The target was a DUF1828 domain-containing protein from Clostridium.

Target sequence: MEIKFNGQNCNIIFSKYENGNTEFKIYDENGKAILSPTVDIGYKMNKEYVTLKNRDMTDSLGKELQEAGVLLKKMDSVTLEHSGALSIYILTDKARENL

Starting nanobody, numbered sequentially along the chain: EVQLVESGGGLVQPGGSLRLSCAASGYTSSIFATGWYRQAPGKGREFVAAILSGGLTFYADSVKGRFTISRDNSKNTVYLQMNSLRAEDTAVYYCAARTDVETLSLYWGQGTQVTVSS

The two are predicted to dock like this:
Amino acid sequence: MEIKFNGQNCNIIFSKYENGNTEFKIYDENGKAILSPTVDIGYKMNKEYVTLKNRDMTDSLGKELQEAGVLLKKMDSVTLEHSGALSIYILTDKARENL
Amino acid sequence: EVQLVESGGGLVQPGGSLRLSCAASGYTSSIFATGWYRQAPGKGREFVAAILSGGLTFYADSVKGRFTISRDNSKNTVYLQMNSLRAEDTAVYYCAARTDVETLSLYWGQGTQVTVSS
């Protein structure tokens, strides 16, 4: 799936964790890995859900991926004790075509 | 350290209801997710339902529409309301709490027996 990310043309590639939960990674146009934003919370979720580990409490990554057409809606947020958060999103219909 | 104690199991007729409780103690502020698993005799442990600290819930397909997970934060207790019970719901039900996304380790309760039988 091609997207604009940080003003660059990037590719997002979907895969699965061992339990079947959805994973994705972001690569630049040369195929170099830029970011692995998803985490697995250890509970089986529907394939349209993804969990992001935010680097800070602002959830700027999730908002940028919404603008890029990857994420549709934030469904939940969990504050981690040592700073940062987990954000649970539902994927857009376009992103789901890649599952 | 987190300790979990399940209660509310018992014998019930098909079509009946039970409510299970999972009371957490210890370092409960570290819990970000609590869930229920079940294990029938001779089978592996099966996911049933989970609730995140922010309130989002997830269910196994086999229990969707019949079971409801909920939480009372004032009591550090997670509930599993089980309606329209069937013989295949017979199992030991275990509560599990998660505090670390990277190790995928769970804290487990000792389990509570649910038996659905006429």

All structures and binding effects described here were computed, and none was measured.

## Candidate 1: Arg98→Asp

Arg98, in the binder's CDR3, had no assignable contacts because the starting design lacked a reliable pose. The predicted effect of Arg98→Asp was a decrease in binding, so the starting design remained the reference. The pose stayed unresolved, leaving the cost of this charge reversal unexplained.

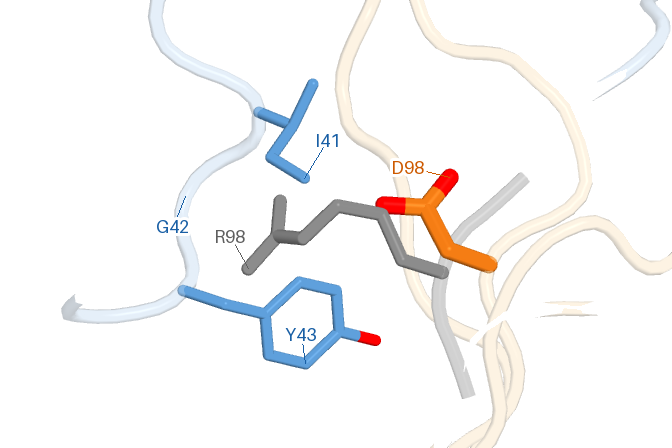
Arg98→Asp, with the old side chain in gray, the new one in orange, and target Ile41, Gly42 and Tyr43 in blue. Each close-up shows one of several predicted models, with close polar atoms joined by dashes; the text follows the consensus of the predictions, so the two can differ.

## Candidate 2: Gly35→Leu

Gly35, in CDR1, likewise had no known partners. Against the reference, Gly35→Leu was computed to be worse and was dropped. Leucine adds considerable bulk, but without a settled pose no clash could be identified.

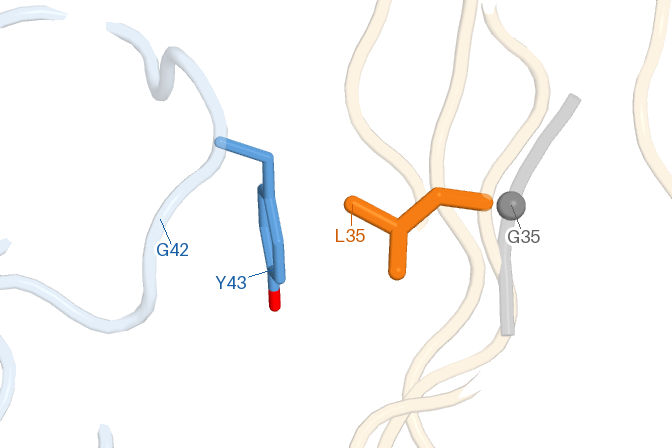
Gly35→Leu with target Gly42 and Tyr43.

## Candidate 3: Gly54→Asp

Gly54→Asp added a negative charge to CDR2, whose contacts were also undefined. The variant was predicted to be the weaker binder and was discarded. Again, no dependable pose emerged to suggest why.

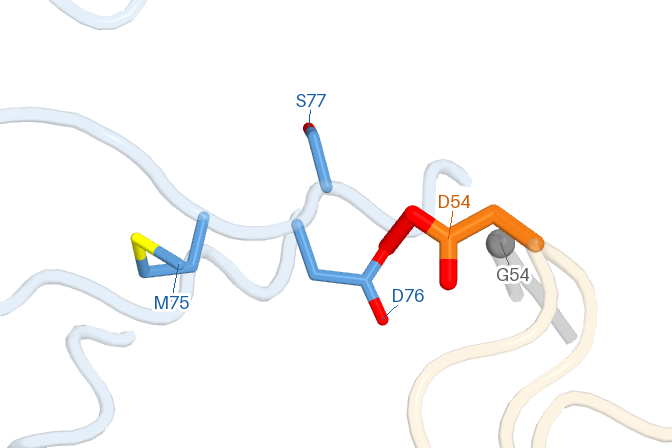
Gly54→Asp with target Met75, Asp76 and Ser77.

## Candidate 4: Tyr27→Arg/Leu56→Phe

This candidate changed Tyr27 in CDR1 and Leu56 in CDR2, neither with established contacts. Predicted binding increased greatly, and it became the reference.

A defined pose appeared. Arg27 formed a salt bridge with target Glu81, while Phe56 lay against target Tyr49, Met75, Asp76 and Ile88 and made a backbone hydrogen bond to Asp76. Charge pairing and an aromatic ring on a largely nonpolar patch could both have helped, but their contributions were not separated.

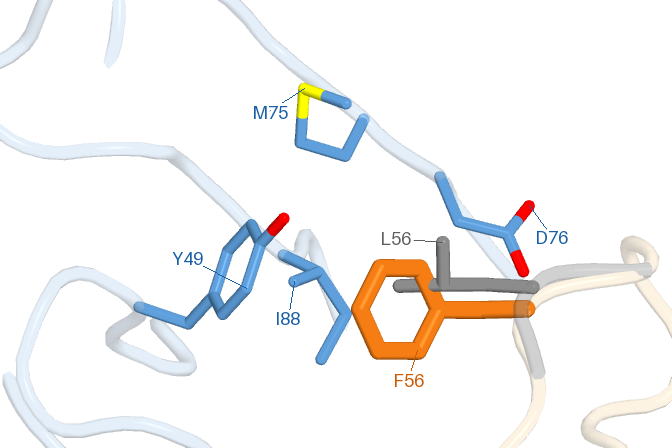
Leu56→Phe with target Tyr49, Met75, Asp76 and Ile88.

## Candidate 5: Ser53→Arg

Ser53, in CDR2, only grazed target Val78. Ser53→Arg was modelled as better than the reference and was carried forward.

Arg53 rested on Val78 and hydrogen-bonded to the backbone of target Thr79, probably because its long side chain offers both a nonpolar stem and a polar tip. Binder Arg98 also gained a hydrogen bond to the target Gly42 backbone, although binder Phe32 left target Leu80.

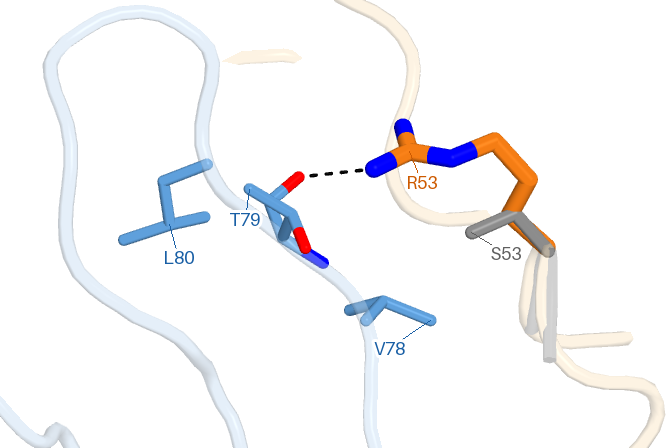
Ser53→Arg with target Val78, Thr79 and Leu80.

## Candidate 6: Ala50→Thr/Leu52→Asn

In CDR2, Ala50 contacted target Tyr43, and Leu52 covered target Asp76, Val78 and Ile88. The double mutant was predicted to bind far more weakly and was rejected.

No reliable pose remained. Threonine may have crowded Tyr43, or polar asparagine may have suited the nonpolar Val78 and Ile88 poorly; neither was tested alone.

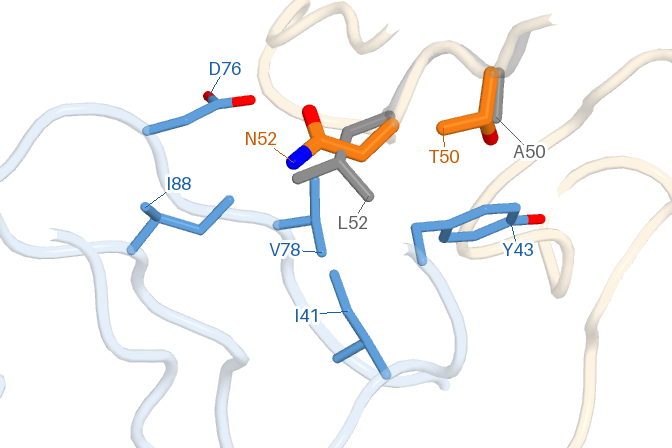
Ala50→Thr/Leu52→Asn laid onto the earlier design's pose, with target Ile41, Tyr43, Asp76, Val78 and Ile88.

## Candidate 7: Gly55→Asn/Arg98→Ser

Gly55, in CDR2, made a backbone hydrogen bond to target Asp76. Arg98 packed against and hydrogen-bonded to target Gly42 and Tyr43. Mutating both produced a large decrease in predicted binding, and the reference stood.

Asn55 merely brushed Asp76, and Ser98 kept only the hydrogen bond to Tyr43. Either loss could have been responsible.

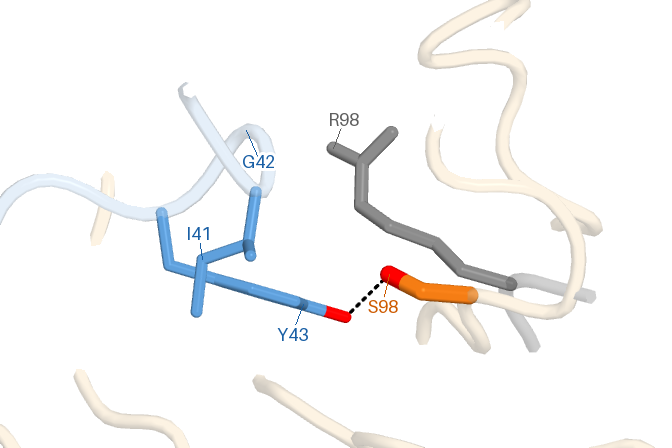
Arg98→Ser with target Ile41, Gly42 and Tyr43.

## Candidate 8: Gly55→Val/Arg98→Ser

The same two residues, with the same contacts, were replaced, this time with valine at position 55. The candidate was computed to be far worse than the reference and was dropped.

Its pose could not be resolved. Glycine may permit a backbone shape that valine and asparagine disfavor, but the shared Arg98→Ser could equally account for both results.

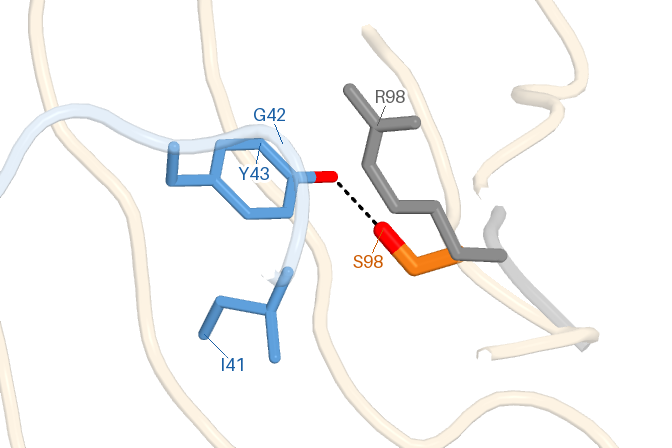
Arg98→Ser in candidate 8, with target Ile41, Gly42 and Tyr43.

## Candidate 9: Ser30→Arg

Ser30, in CDR1, had marginal contact with target Glu81. The Ser30→Arg variant was predicted to be neither appreciably stronger nor weaker and was not retained.

Arg30 lay against Glu81 without forming a salt bridge. With binder Arg27 already paired to that glutamate in the reference, a second positive charge perhaps had little to add.

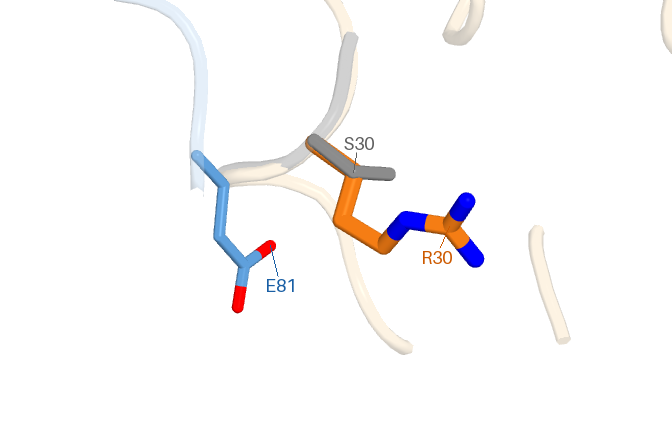
Ser30→Arg with target Glu81.

## Candidate 10: Val101→Asp

Val101, in CDR3, sat against target Lys53 and Leu86. Predicted binding fell sharply with Val101→Asp, which was discarded.

The model no longer settled on a pose. Although aspartate could in principle pair with lysine, burying a charge beside Leu86 probably cost more than such pairing could return.

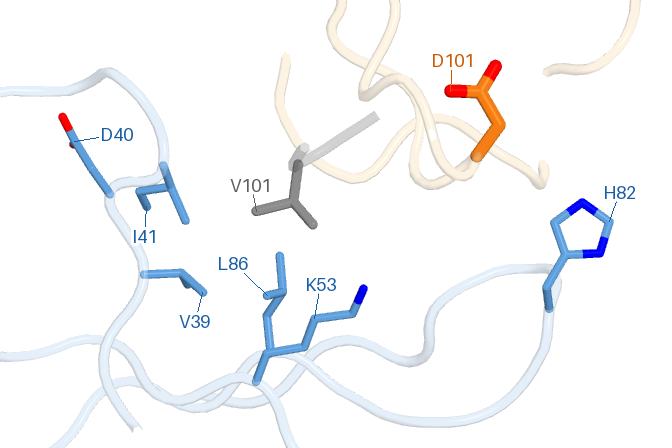
Val101→Asp laid onto the earlier design's pose, with target Val39, Asp40, Ile41, Lys53, His82 and Leu86.

## Candidate 11: Leu106→Tyr

Leu106, in CDR3, scarcely reached target Tyr43. Leu106→Tyr was modelled as better than the reference and replaced it.

Tyr106 packed against target Gly42 and Tyr43 and hydrogen-bonded to the Gly42 backbone. Binder Ala33 and Tyr37 gained contacts with Tyr43, and binder Phe32 returned to target Leu80. These gains apparently outweighed the loss of binder Arg98's hydrogen bonds to Gly42 and Tyr43 and of binder Phe58's contact with Tyr43.

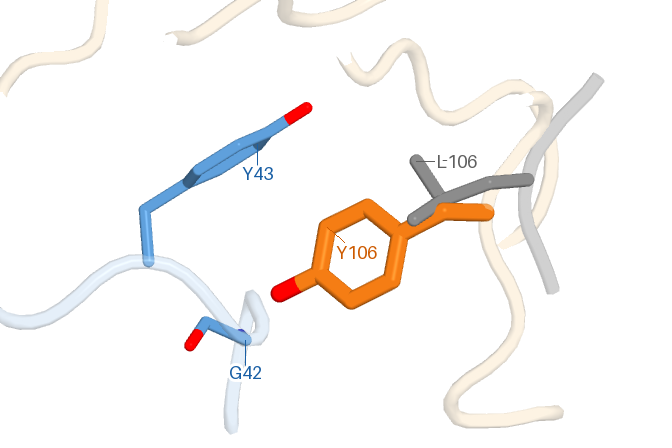
Leu106→Tyr with target Gly42 and Tyr43.

## Candidate 12: Gly54→Ser/Ala97→Ser

Gly54 lightly touched target Asp76 and Val78, as Ala97 in CDR3 did target Tyr43. The variant was predicted to bind about as well as the reference and was set aside.

Ser54 hydrogen-bonded to Asp76, and binder Phe32 reached Val78, while Ser97 remained peripheral. However, binder Leu52 and Gly55 lost contacts with Asp76, and binder Arg53 left Val78, suggesting an even trade.

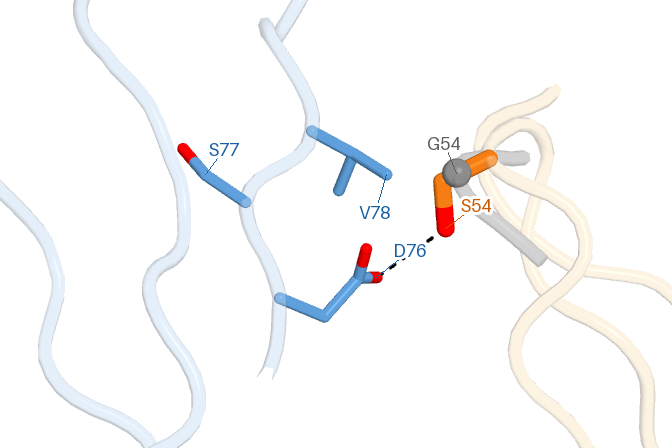
Gly54→Ser with target Asp76, Ser77 and Val78.

## Candidate 13: Ala96→Ser

Ala96, in CDR3, made a backbone hydrogen bond to target Tyr43. Ala96→Ser left predicted binding essentially unchanged and was not kept.

Ser96 preserved that bond and added another to Tyr43, while a backbone bond to the same tyrosine shifted from binder Ala33 to Gly35. The extra bond may only have repaid the cost of removing water from the hydroxyl.

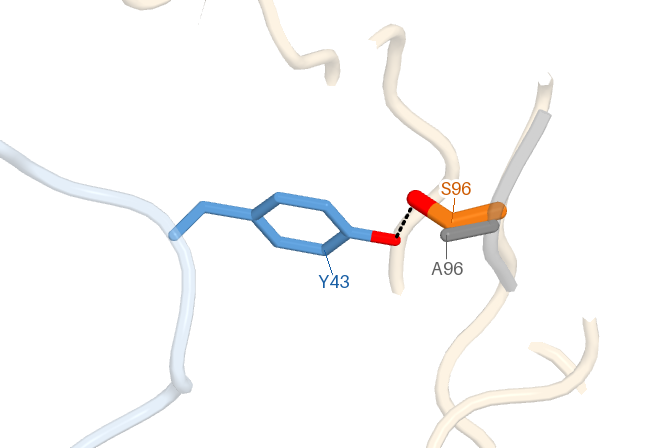
Ala96→Ser with target Tyr43.

## Candidate 14: Phe32→Pro

Phe32, in CDR1, contacted target Ile41, Leu80 and Leu86. Phe32→Pro was computed to be worse than the reference and was rejected.

Pro32 reached only target Val78. Binder Ala33 and Tyr37 lost contacts with target Tyr43, and binder Phe47 with target Lys44. New packing by binder Leu52, Phe58 and Glu102 apparently could not replace a large ring spanning three hydrophobic side chains.

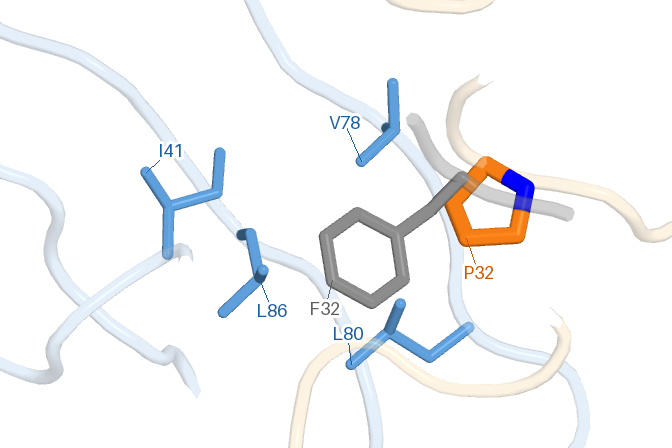
Phe32→Pro with target Ile41, Val78, Leu80 and Leu86.

## Candidate 15: Thr57→Ala

Thr57, in CDR2, had no persistent target contact. The Thr57→Ala variant was predicted to be the stronger binder and became the reference.

Ala57 made no steady contact either, but neighboring Phe58 now packed against target Tyr43 and Lys44, and binder Tyr106 hydrogen-bonded to the Tyr43 backbone. The benefit was presumably indirect, perhaps through a small adjustment of CDR2.

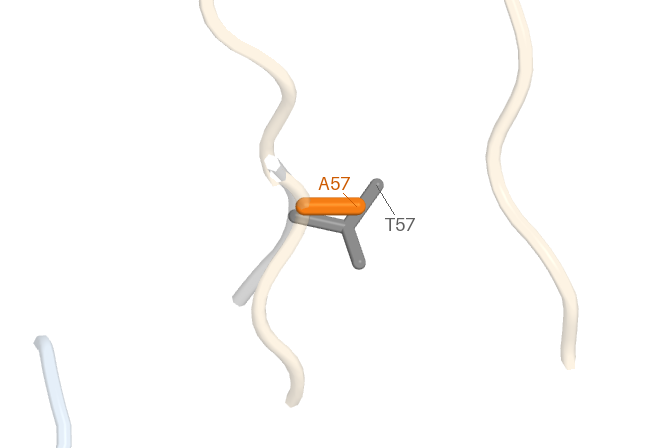
Thr57→Ala, with no target residue close enough to be drawn.

## Candidate 16: Tyr59→Trp

Tyr59, in CDR2, just reached target Asn46. Tyr59→Trp made no appreciable difference to predicted binding and was not adopted. Trp59 touched Asn46 just as lightly, so the larger ring probably found no additional surface to cover.

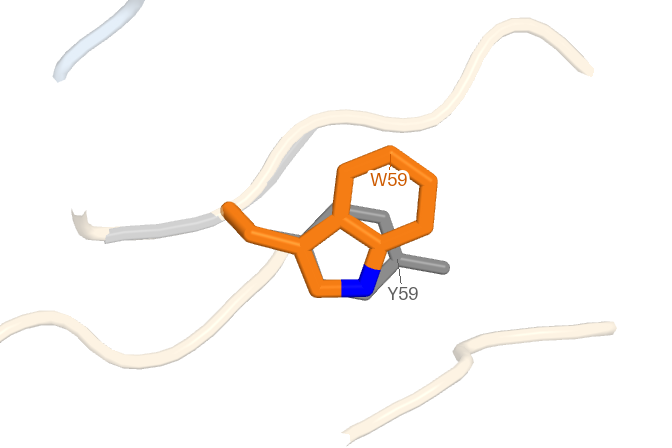
Tyr59→Trp, with no target residue near enough to be shown.

## Final design and target preferences

The best design was candidate 15, carrying Tyr27→Arg/Ser53→Arg/Leu56→Phe/Thr57→Ala/Leu106→Tyr. It was predicted to bind far better than the starting nanobody, with a confidently modelled interface.

Final sequence: EVQLVESGGGLVQPGGSLRLSCAASGRTSSIFATGWYRQAPGKGREFVAAILRGGFAFYADSVKGRFTISRDNSKNTVYLQMNSLRAEDTAVYYCAARTDVETLSYYWGQGTQVTVSS

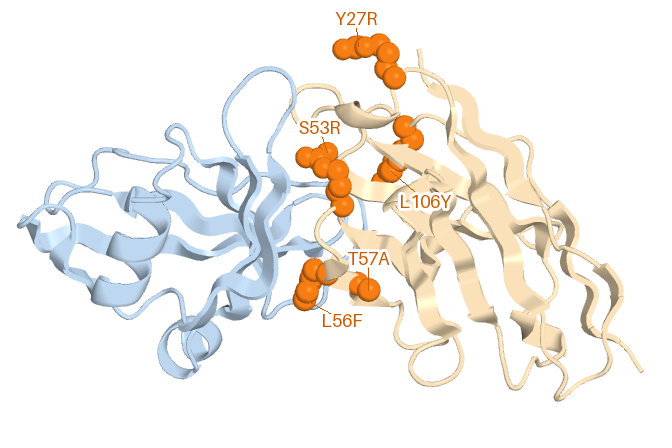
The final complex, with the target in pale blue, the binder in pale orange and side chains that differ from the start as orange spheres.

The predictions favored enclosing target Tyr43 with aromatic binder residues (framework Tyr37 and Phe47, plus Phe58 and Tyr106), alongside small Ala33, Ala50 and Ala96. Binder Arg98 and Tyr106 hydrogen-bonded to the backbone of the target's Ile41–Tyr43 loop.

Nonpolar target surfaces were best matched by hydrophobic binder side chains: Phe32 on Ile41, Leu80 and Leu86; Val101 on Val39 and Leu86; Leu52 on Val78 and Ile88; and Phe56 on Tyr49, Met75 and Ile88. Polar contacts completed the interface, with binder Arg27 paired to target Glu81, binder Glu102 to target Lys53, binder Arg53 to target Thr79, and the binder backbone at Gly55 and Phe56 to target Asp76. Alanine was preferred to threonine at binder position 57.

The predictions argued against aspartate at binder position 101 and proline at 32 and, on the unposed starting design, against aspartate at 54 or 98 and leucine at 35. Polar replacements at 50 and 52, and replacing Gly55 together with Arg98, were strongly disfavored, though tested only in pairs. Added bulk at peripheral positions 30 and 59, or extra hydroxyls at 54, 96 and 97, brought no predicted gain.